How does an antibody grip a stretch of β-sheet where greasy and charged side chains sit side by side? That is the problem on this bacterial DUF4926 domain-containing protein: exposed valine, methionine and leucine invite burial, while the acids and other polar groups among them need partners when they lose their water.

Target sequence: MFKELDIAVLRRDVPEHDLKSGDIGAIVHCYDVGEMYEVEFVDAGGKTVALLTLGAADIRAMDGSEILHVRGLEKAAA

Starting antibody Fv: VH: QVQLVQSGAEVKKPGSSVKVSCKASGGTFSNYAISWVRQAPGQGLEWMGGIFVSRSYTNYAQKFQGRVTITADESTSTAYMELSSLRSEDTAVYYCARGEGPRSPLEFWGQGTLVTVSS VL: DIVMTQSPDSLAVSLGERATINCKSSQSVYDTSININFLAWYQQKPGQPPKLLIYWASNRASGVPDRFSGSGSGTDFTLTISSLQAEDVAVYYCQQTYSYVSTFGQGTKVEIK

The two are predicted to dock like this:
Amino acid sequence: MFKELDIAVLRRDVPEHDLKSGDIGAIVHCYDVGEMYEVEFVDAGGKTVALLTLGAADIRAMDGSEILHVRGLEKAAA
Amino acid sequence: QVQLVQSGAEVKKPGSSVKVSCKASGGTFSNYAISWVRQAPGQGLEWMGGIFVSRSYTNYAQKFQGRVTITADESTSTAYMELSSLRSEDTAVYYCARGEGPRSPLEFWGQGTLVTVSS
Amino acid sequence: DIVMTQSPDSLAVSLGERATINCKSSQSVYDTSININFLAWYQQKPGQPPKLLIYWASNRASGVPDRFSGSGSGTDFTLTISSLQAEDVAVYYCQQTYSYVSTFGQGTKVEIK
Repeated sequence: MFKELDIAVLRRDVPEHDLKSGDIGAIVHCYDVGEMYEVEFVDAGGKTVALLTLGAADIRAMDGSEILHVRGLEKAAA
Repeated sequence: QVQLVQSGAEVKKPGSSVKVSCKASGGTFSNYAISWVRQAPGQGLEWMGGIFVSRSYTNYAQKFQGRVTITADESTSTAYMELSSLRSEDTAVYYCARGEGPRSPLEFWGQGTLVTVSS
Repeated sequence: DIVMTQSPDSLAVSLGERATINCKSSQSVYDTSININFLAWYQQKPGQPPKLLIYWASNRASGVPDRFSGSGSGTDFTLTISSLQAEDVAVYYCQQTYSYVSTFGQGTKVEIK
């Protein structure tokens, strides 16, 4: 289960927001009903890319053996 | 126990601005999604905008875009709604209401603030 | 913005009879990834703020009597009062919270026939 301020890794693409599996968000709220979370995805400049309501099946915890990297939000390479 | 207490009634002239406060108690204020909803006399509910306090993430109804500003002050557990360029049709009761998150239903409501705009 | 349309605008029902209120959204308010319809129902009595009755289309809020139920999915939703009581005389509103820009229906006034 996730807690507020946990890092969450997206498990699926969300094309309408130019988000992809593996993108990192932060848990900003845990709902009382179900395993639902409000997850904020932020670009490097601090701008909210998306604020999404996601289920537990849509996200996973970051593994301590994973290396962080950056992904550009421009769609030219997709 | 979540409780929302709003500022008192106001009488305003056309063209001026009003700023209504909504002080929250109970729960953790940073976890609040505060919406502002107004109701003109004899009319229905009209959602104006909202703020997800911890992220200062705001959204406004198209009708009010450019005239409404919603803010929150975590140090005082108070949300504010400011409506500018007032007209007589802005006469209404203004409610603040709290949801668990930005897409949540509004479970707790303030008592309402009557704003009267008269020439 | 998503337009929410209620029907009827007003409704008169005999005590103990069923009252049915419909709400239609201009686009779907169902999120398939989490299986939630972002639709709420509120009751408002004169001089009072609205009170939450139903959230996510079919869940009763705390303290709401069993005679209130919500149903529907996608664009079409219904609030049912199975046995109308005198204290149920009020205006009822639906609200979508699917979009971060929320909207209410225009309201339905329920009266005793």

Numbering runs sequentially along each chain, not by an antibody scheme. All structures and binding effects here are computed, not measured, and may be mistaken.

At the start, CDR-H2 lies over target V28, E40, T48 and L51, while CDR-H3 reaches from target H29 and D32 across to E38 and T53. The light chain covers the area around target M36 and also meets E38 and L51. Each trial makes one replacement in the running best, and only improvements are kept.

In trial 1, heavy S104N is expected to lower affinity for the target. This CDR-H3 serine only grazes target Y31. The asparagine variant cannot be placed reliably on the target, so the contacts offer no explanation.

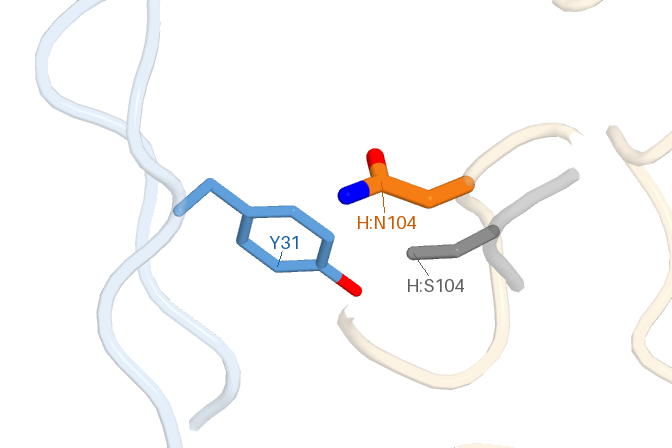
Heavy S104N near target Y31, with the old side chain gray, the new one orange and target residues blue. Throughout, dashed lines are the polar contacts of just the one model drawn; only those that persist from model to model count as bonds in the text.

In trial 2, heavy Y57T would probably compromise binding. The CDR-H2 tyrosine rests against target T48 and L51. The threonine variant has no dependable pose, but a short, branched side chain plausibly cannot reach what the ring covers.

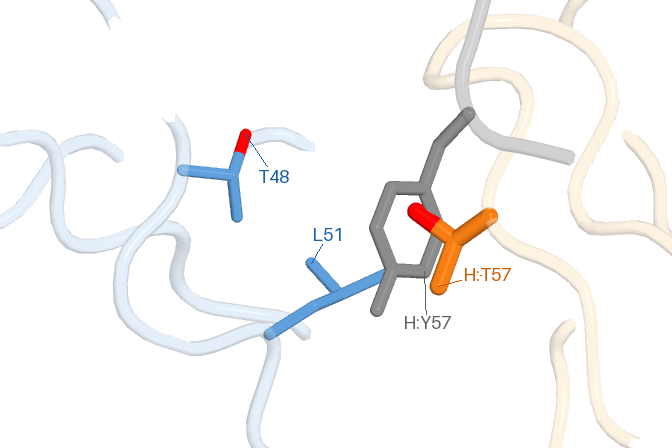
Heavy Y57T beside target T48 and L51.

Heavy E100N, in trial 3, yields a binder predicted to be tighter, which becomes the running best. The CDR-H3 glutamate hydrogen bonds to target H29 and the backbone of D32, but brings its negative charge close to that of D32. Neutral asparagine keeps those bonds and leans on D32 instead of H29 and Y31. Elsewhere, heavy R103 gains a backbone hydrogen bond to target Y31, and light F38 meets target M36. Relief of charge repulsion is the likely benefit.

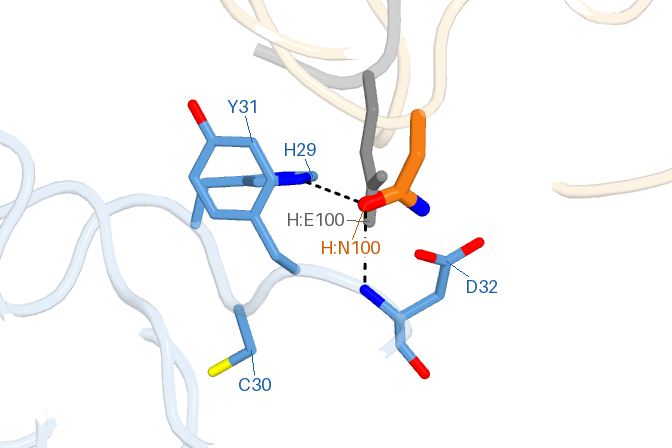
Heavy E100N with target H29, C30, Y31 and D32.

For heavy G101K, trial 4, the predicted outcome is a large loss of affinity. The glycine brushes target H29 and Y31, and no trustworthy pose emerges with lysine. There may be too little room for a long side chain, or CDR-H3 may need glycine's backbone freedom.

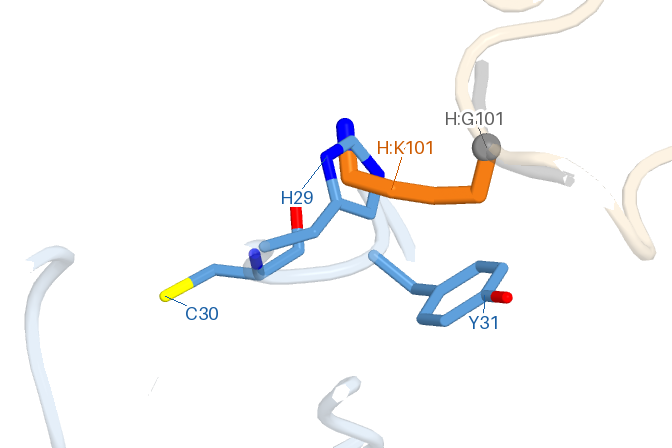
Heavy G101K laid onto the earlier pose, with target H29, C30 and Y31.

With heavy G101S, in trial 5, the binder is modelled to hold the target less firmly. Unlike glycine, serine hydrogen bonds to target E38 and packs against E38 and L51, but the whole pose moves. Some contacts form elsewhere, while target H29 loses its backbone hydrogen bond from heavy N31 and its packing with heavy F52. Taken with the lysine result, this suggests that even a small side chain here disturbs how the loop sits.

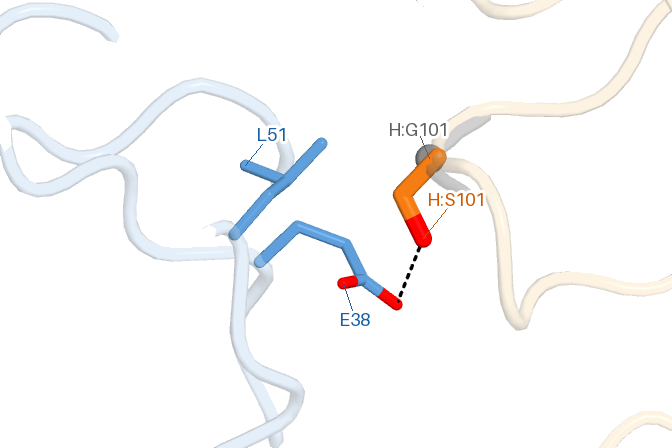
Heavy G101S with target E38 and L51, the old binder laid onto the new pose.

Against the running best, trial 6's heavy Y57F variant ranks higher for predicted binding and is carried forward. Both rings lie on target L51, so the contacts do not explain the gain. Possibly the tyrosine hydroxyl costs something to desolvate beside a leucine and earns nothing back.

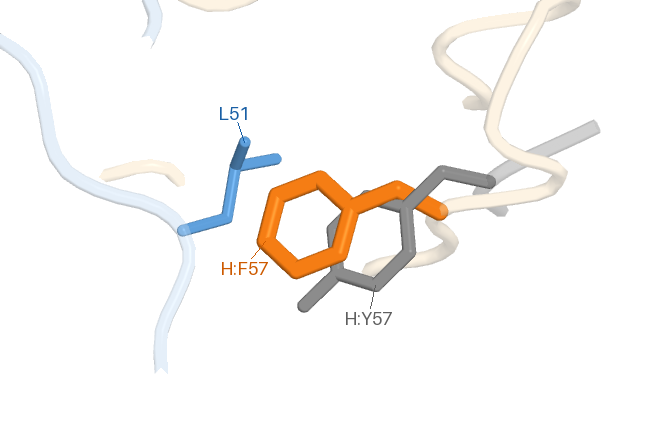
Heavy Y57F against target L51.

In trial 7, light S33V is expected to lower affinity. This CDR-L1 serine, initially paired with target R12, hydrogen bonds to target D58 in the running best. Valine still touches D58 but offers the carboxylate only hydrocarbon, which probably accounts for the loss.

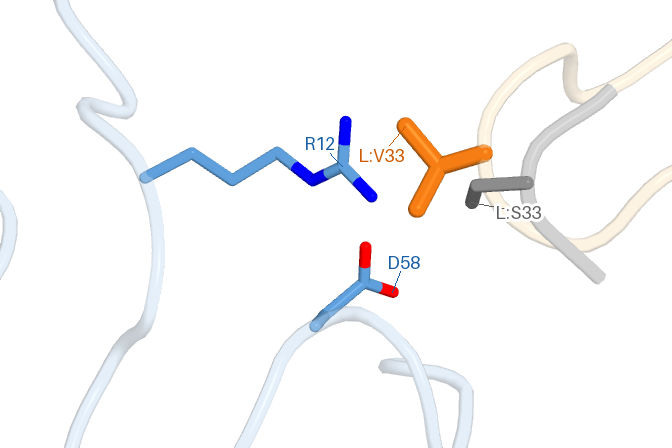
Light S33V near target R12 and D58.

If light Y100H is made, as in trial 8, binding probably suffers. The CDR-L3 tyrosine packs against target E38 and hydrogen bonds to E38, T53 and the L51 backbone. Histidine merely rests on L51, and heavy N100 also loses a hydrogen bond to target H29. The smaller ring, though polar, seems too short to reach the same partners.

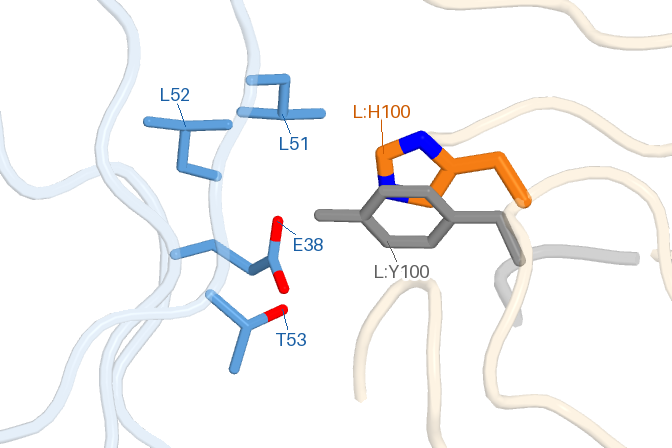
Light Y100H with target E38, L51, L52 and T53.

Heavy S104D, in trial 9, yields a binder predicted to be much looser. Serine's light touch on target Y31 gives way to a complex with no reliable arrangement. Since asparagine also loses, size may matter here, and aspartate may add repulsion from target D32.

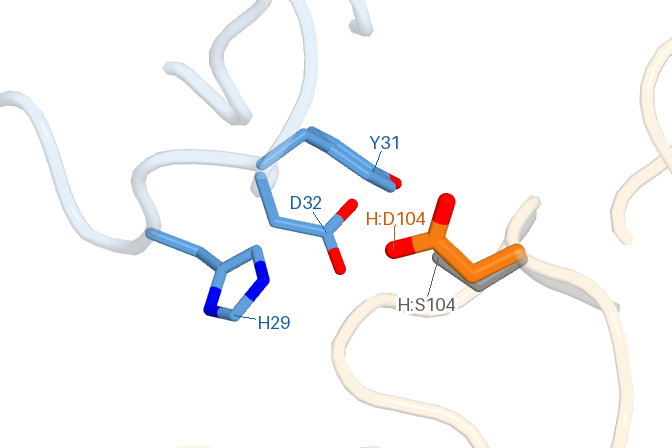
Heavy S104D laid onto the earlier pose, with target H29, Y31 and D32.

For heavy P102I, trial 10, the prediction is a steep drop in affinity. Proline sits against target E38, and the isoleucine variant's placement is uncertain. Proline restricts the backbone as isoleucine cannot, so it may be holding CDR-H3 in shape.

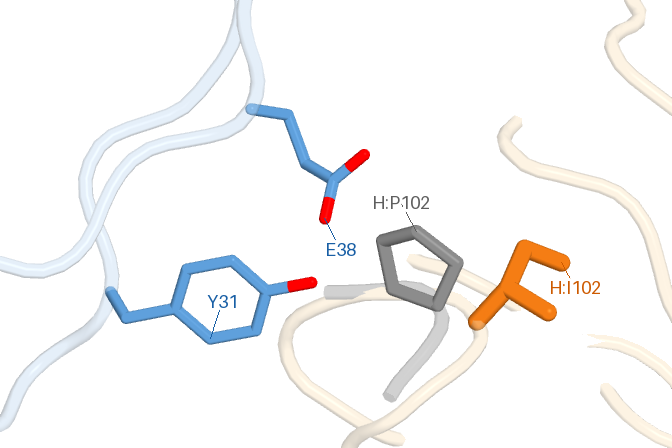
Heavy P102I laid onto the earlier pose, with target Y31 and E38.

With heavy F52Y, in trial 11, the binder is expected to hold the target far less firmly. The CDR-H2 phenylalanine nestles against target V28 and H29, whereas tyrosine gives no convincing pose. The only addition is a hydroxyl, which may find neither room nor a partner.

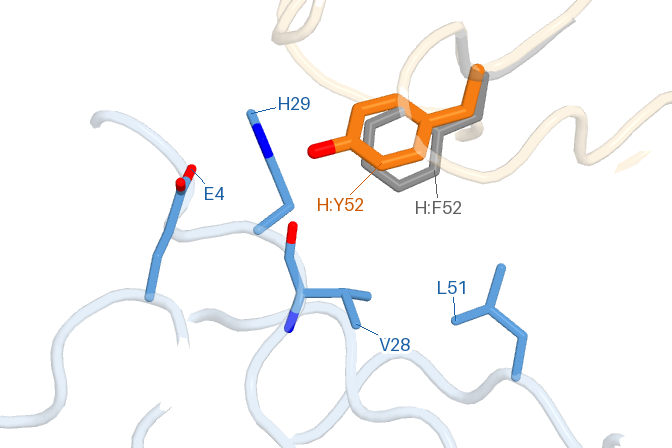
Heavy F52Y laid onto the earlier pose, with target E4, V28, H29 and L51.

Compared with the running best, trial 12's heavy F52L variant ranks lower for computed binding. Leucine keeps the contact with target H29 but drops V28. Being hydrophobic is apparently not enough without the breadth of the ring.

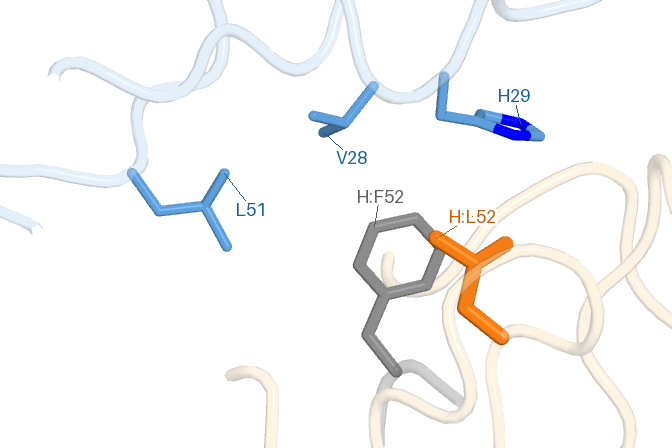
Heavy F52L with target V28, H29 and L51.

In trial 13, heavy F57L is expected to reduce affinity. Leucine only skims target L51, where phenylalanine packs properly. Light Y100 picks up contact with that residue, but light I34 loses target T53. As with threonine at this position, insufficient reach is a reasonable reading.

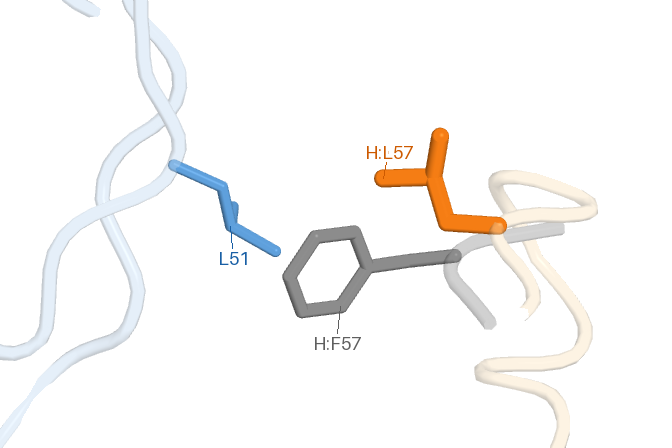
Heavy F57L beside target L51.

In trial 14, heavy R103K would probably improve binding, and the variant becomes the running best. Like arginine, lysine makes a backbone hydrogen bond to target Y31 and both hydrogen bonds to and packs against T53. Light Y100 gains a bond to the target T53 backbone, while light W56 leaves target M36. The slimmer cation may let its neighbours settle better, though its own contacts do not explain the gain.

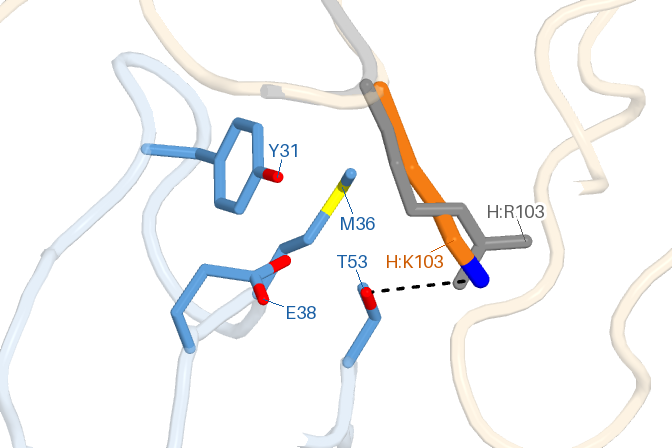
Heavy R103K with target Y31, M36, E38 and T53.

Heavy K103H, in trial 15, yields a far looser binder in the prediction. Histidine loses lysine's hydrogen bonds and makes only glancing contact with target L51, L52 and T53. The binder shifts, rearranging CDR-H2 contacts and breaking the backbone hydrogen bond of heavy N100 to target H29. A short, mostly neutral ring seems a poor substitute for a long, flexible cation on this acidic surface.

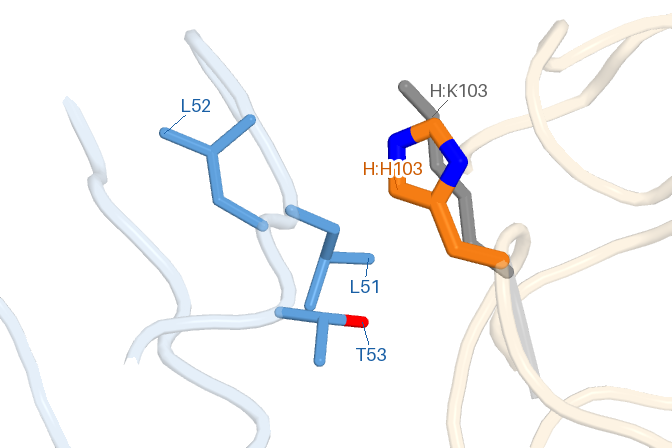
Heavy K103H with target L51, L52 and T53, the old binder laid onto the new pose.

For light Y100L, trial 16, the predicted outcome is a large loss of affinity. Tyrosine's hydrogen bonds to target E38, T53 and the backbone of L51 and T53 all vanish, leaving leucine in faint contact with L51. Heavy K103 also loses its bond to target T53. New contacts elsewhere apparently cannot make up for this polar network.

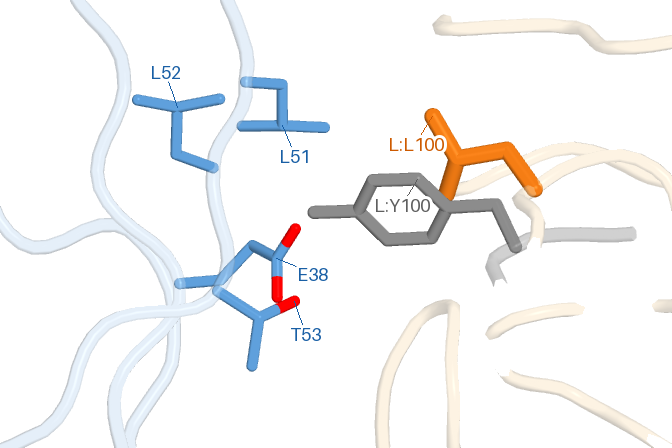
Light Y100L with target E38, L51, L52 and T53.

The best design overall carries heavy Y57F/E100N/R103K and the original light chain. It ranks far above the start for predicted binding, with moderate confidence in its modelled interface.

Final design: VH: QVQLVQSGAEVKKPGSSVKVSCKASGGTFSNYAISWVRQAPGQGLEWMGGIFVSRSFTNYAQKFQGRVTITADESTSTAYMELSSLRSEDTAVYYCARGNGPKSPLEFWGQGTLVTVSS VL: DIVMTQSPDSLAVSLGERATINCKSSQSVYDTSININFLAWYQQKPGQPPKLLIYWASNRASGVPDRFSGSGSGTDFTLTISSLQAEDVAVYYCQQTYSYVSTFGQGTKVEIK

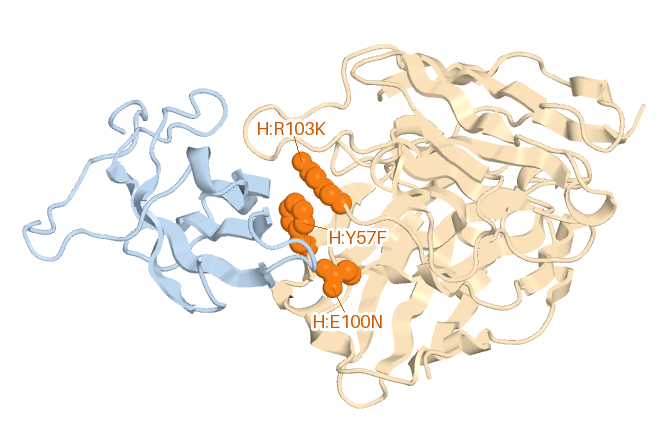
The final complex, target pale blue and binder pale orange, with the heavy Y57F/E100N/R103K side chains as orange spheres.

For this target, the predictions favor plain aromatic rings on the hydrophobic patch: phenylalanine at heavy 52, by target H29 and L51, and at heavy 57, on L51. Light 100 instead wants tyrosine, which can hydrogen bond to target E38 and the L51 to T53 strand. In CDR-H3, they favor a neutral amide at heavy 100 beside target H29 and D32, and lysine at heavy 103 against T53. Light 33 does better with a hydroxyl facing target D58. Heavy R55 forms a salt bridge with target E40, and light chain hydrophobes cover target V33 and M36, though no trial tests these.

The predictions argue against acids at heavy 100 or 104, hydroxyls on the CDR-H2 phenylalanines, and smaller substitutes for the rings at heavy 52, heavy 57 and light 100. They also favor keeping heavy G101, P102 and S104, which make modest contact but may set the shape and fit of the loop.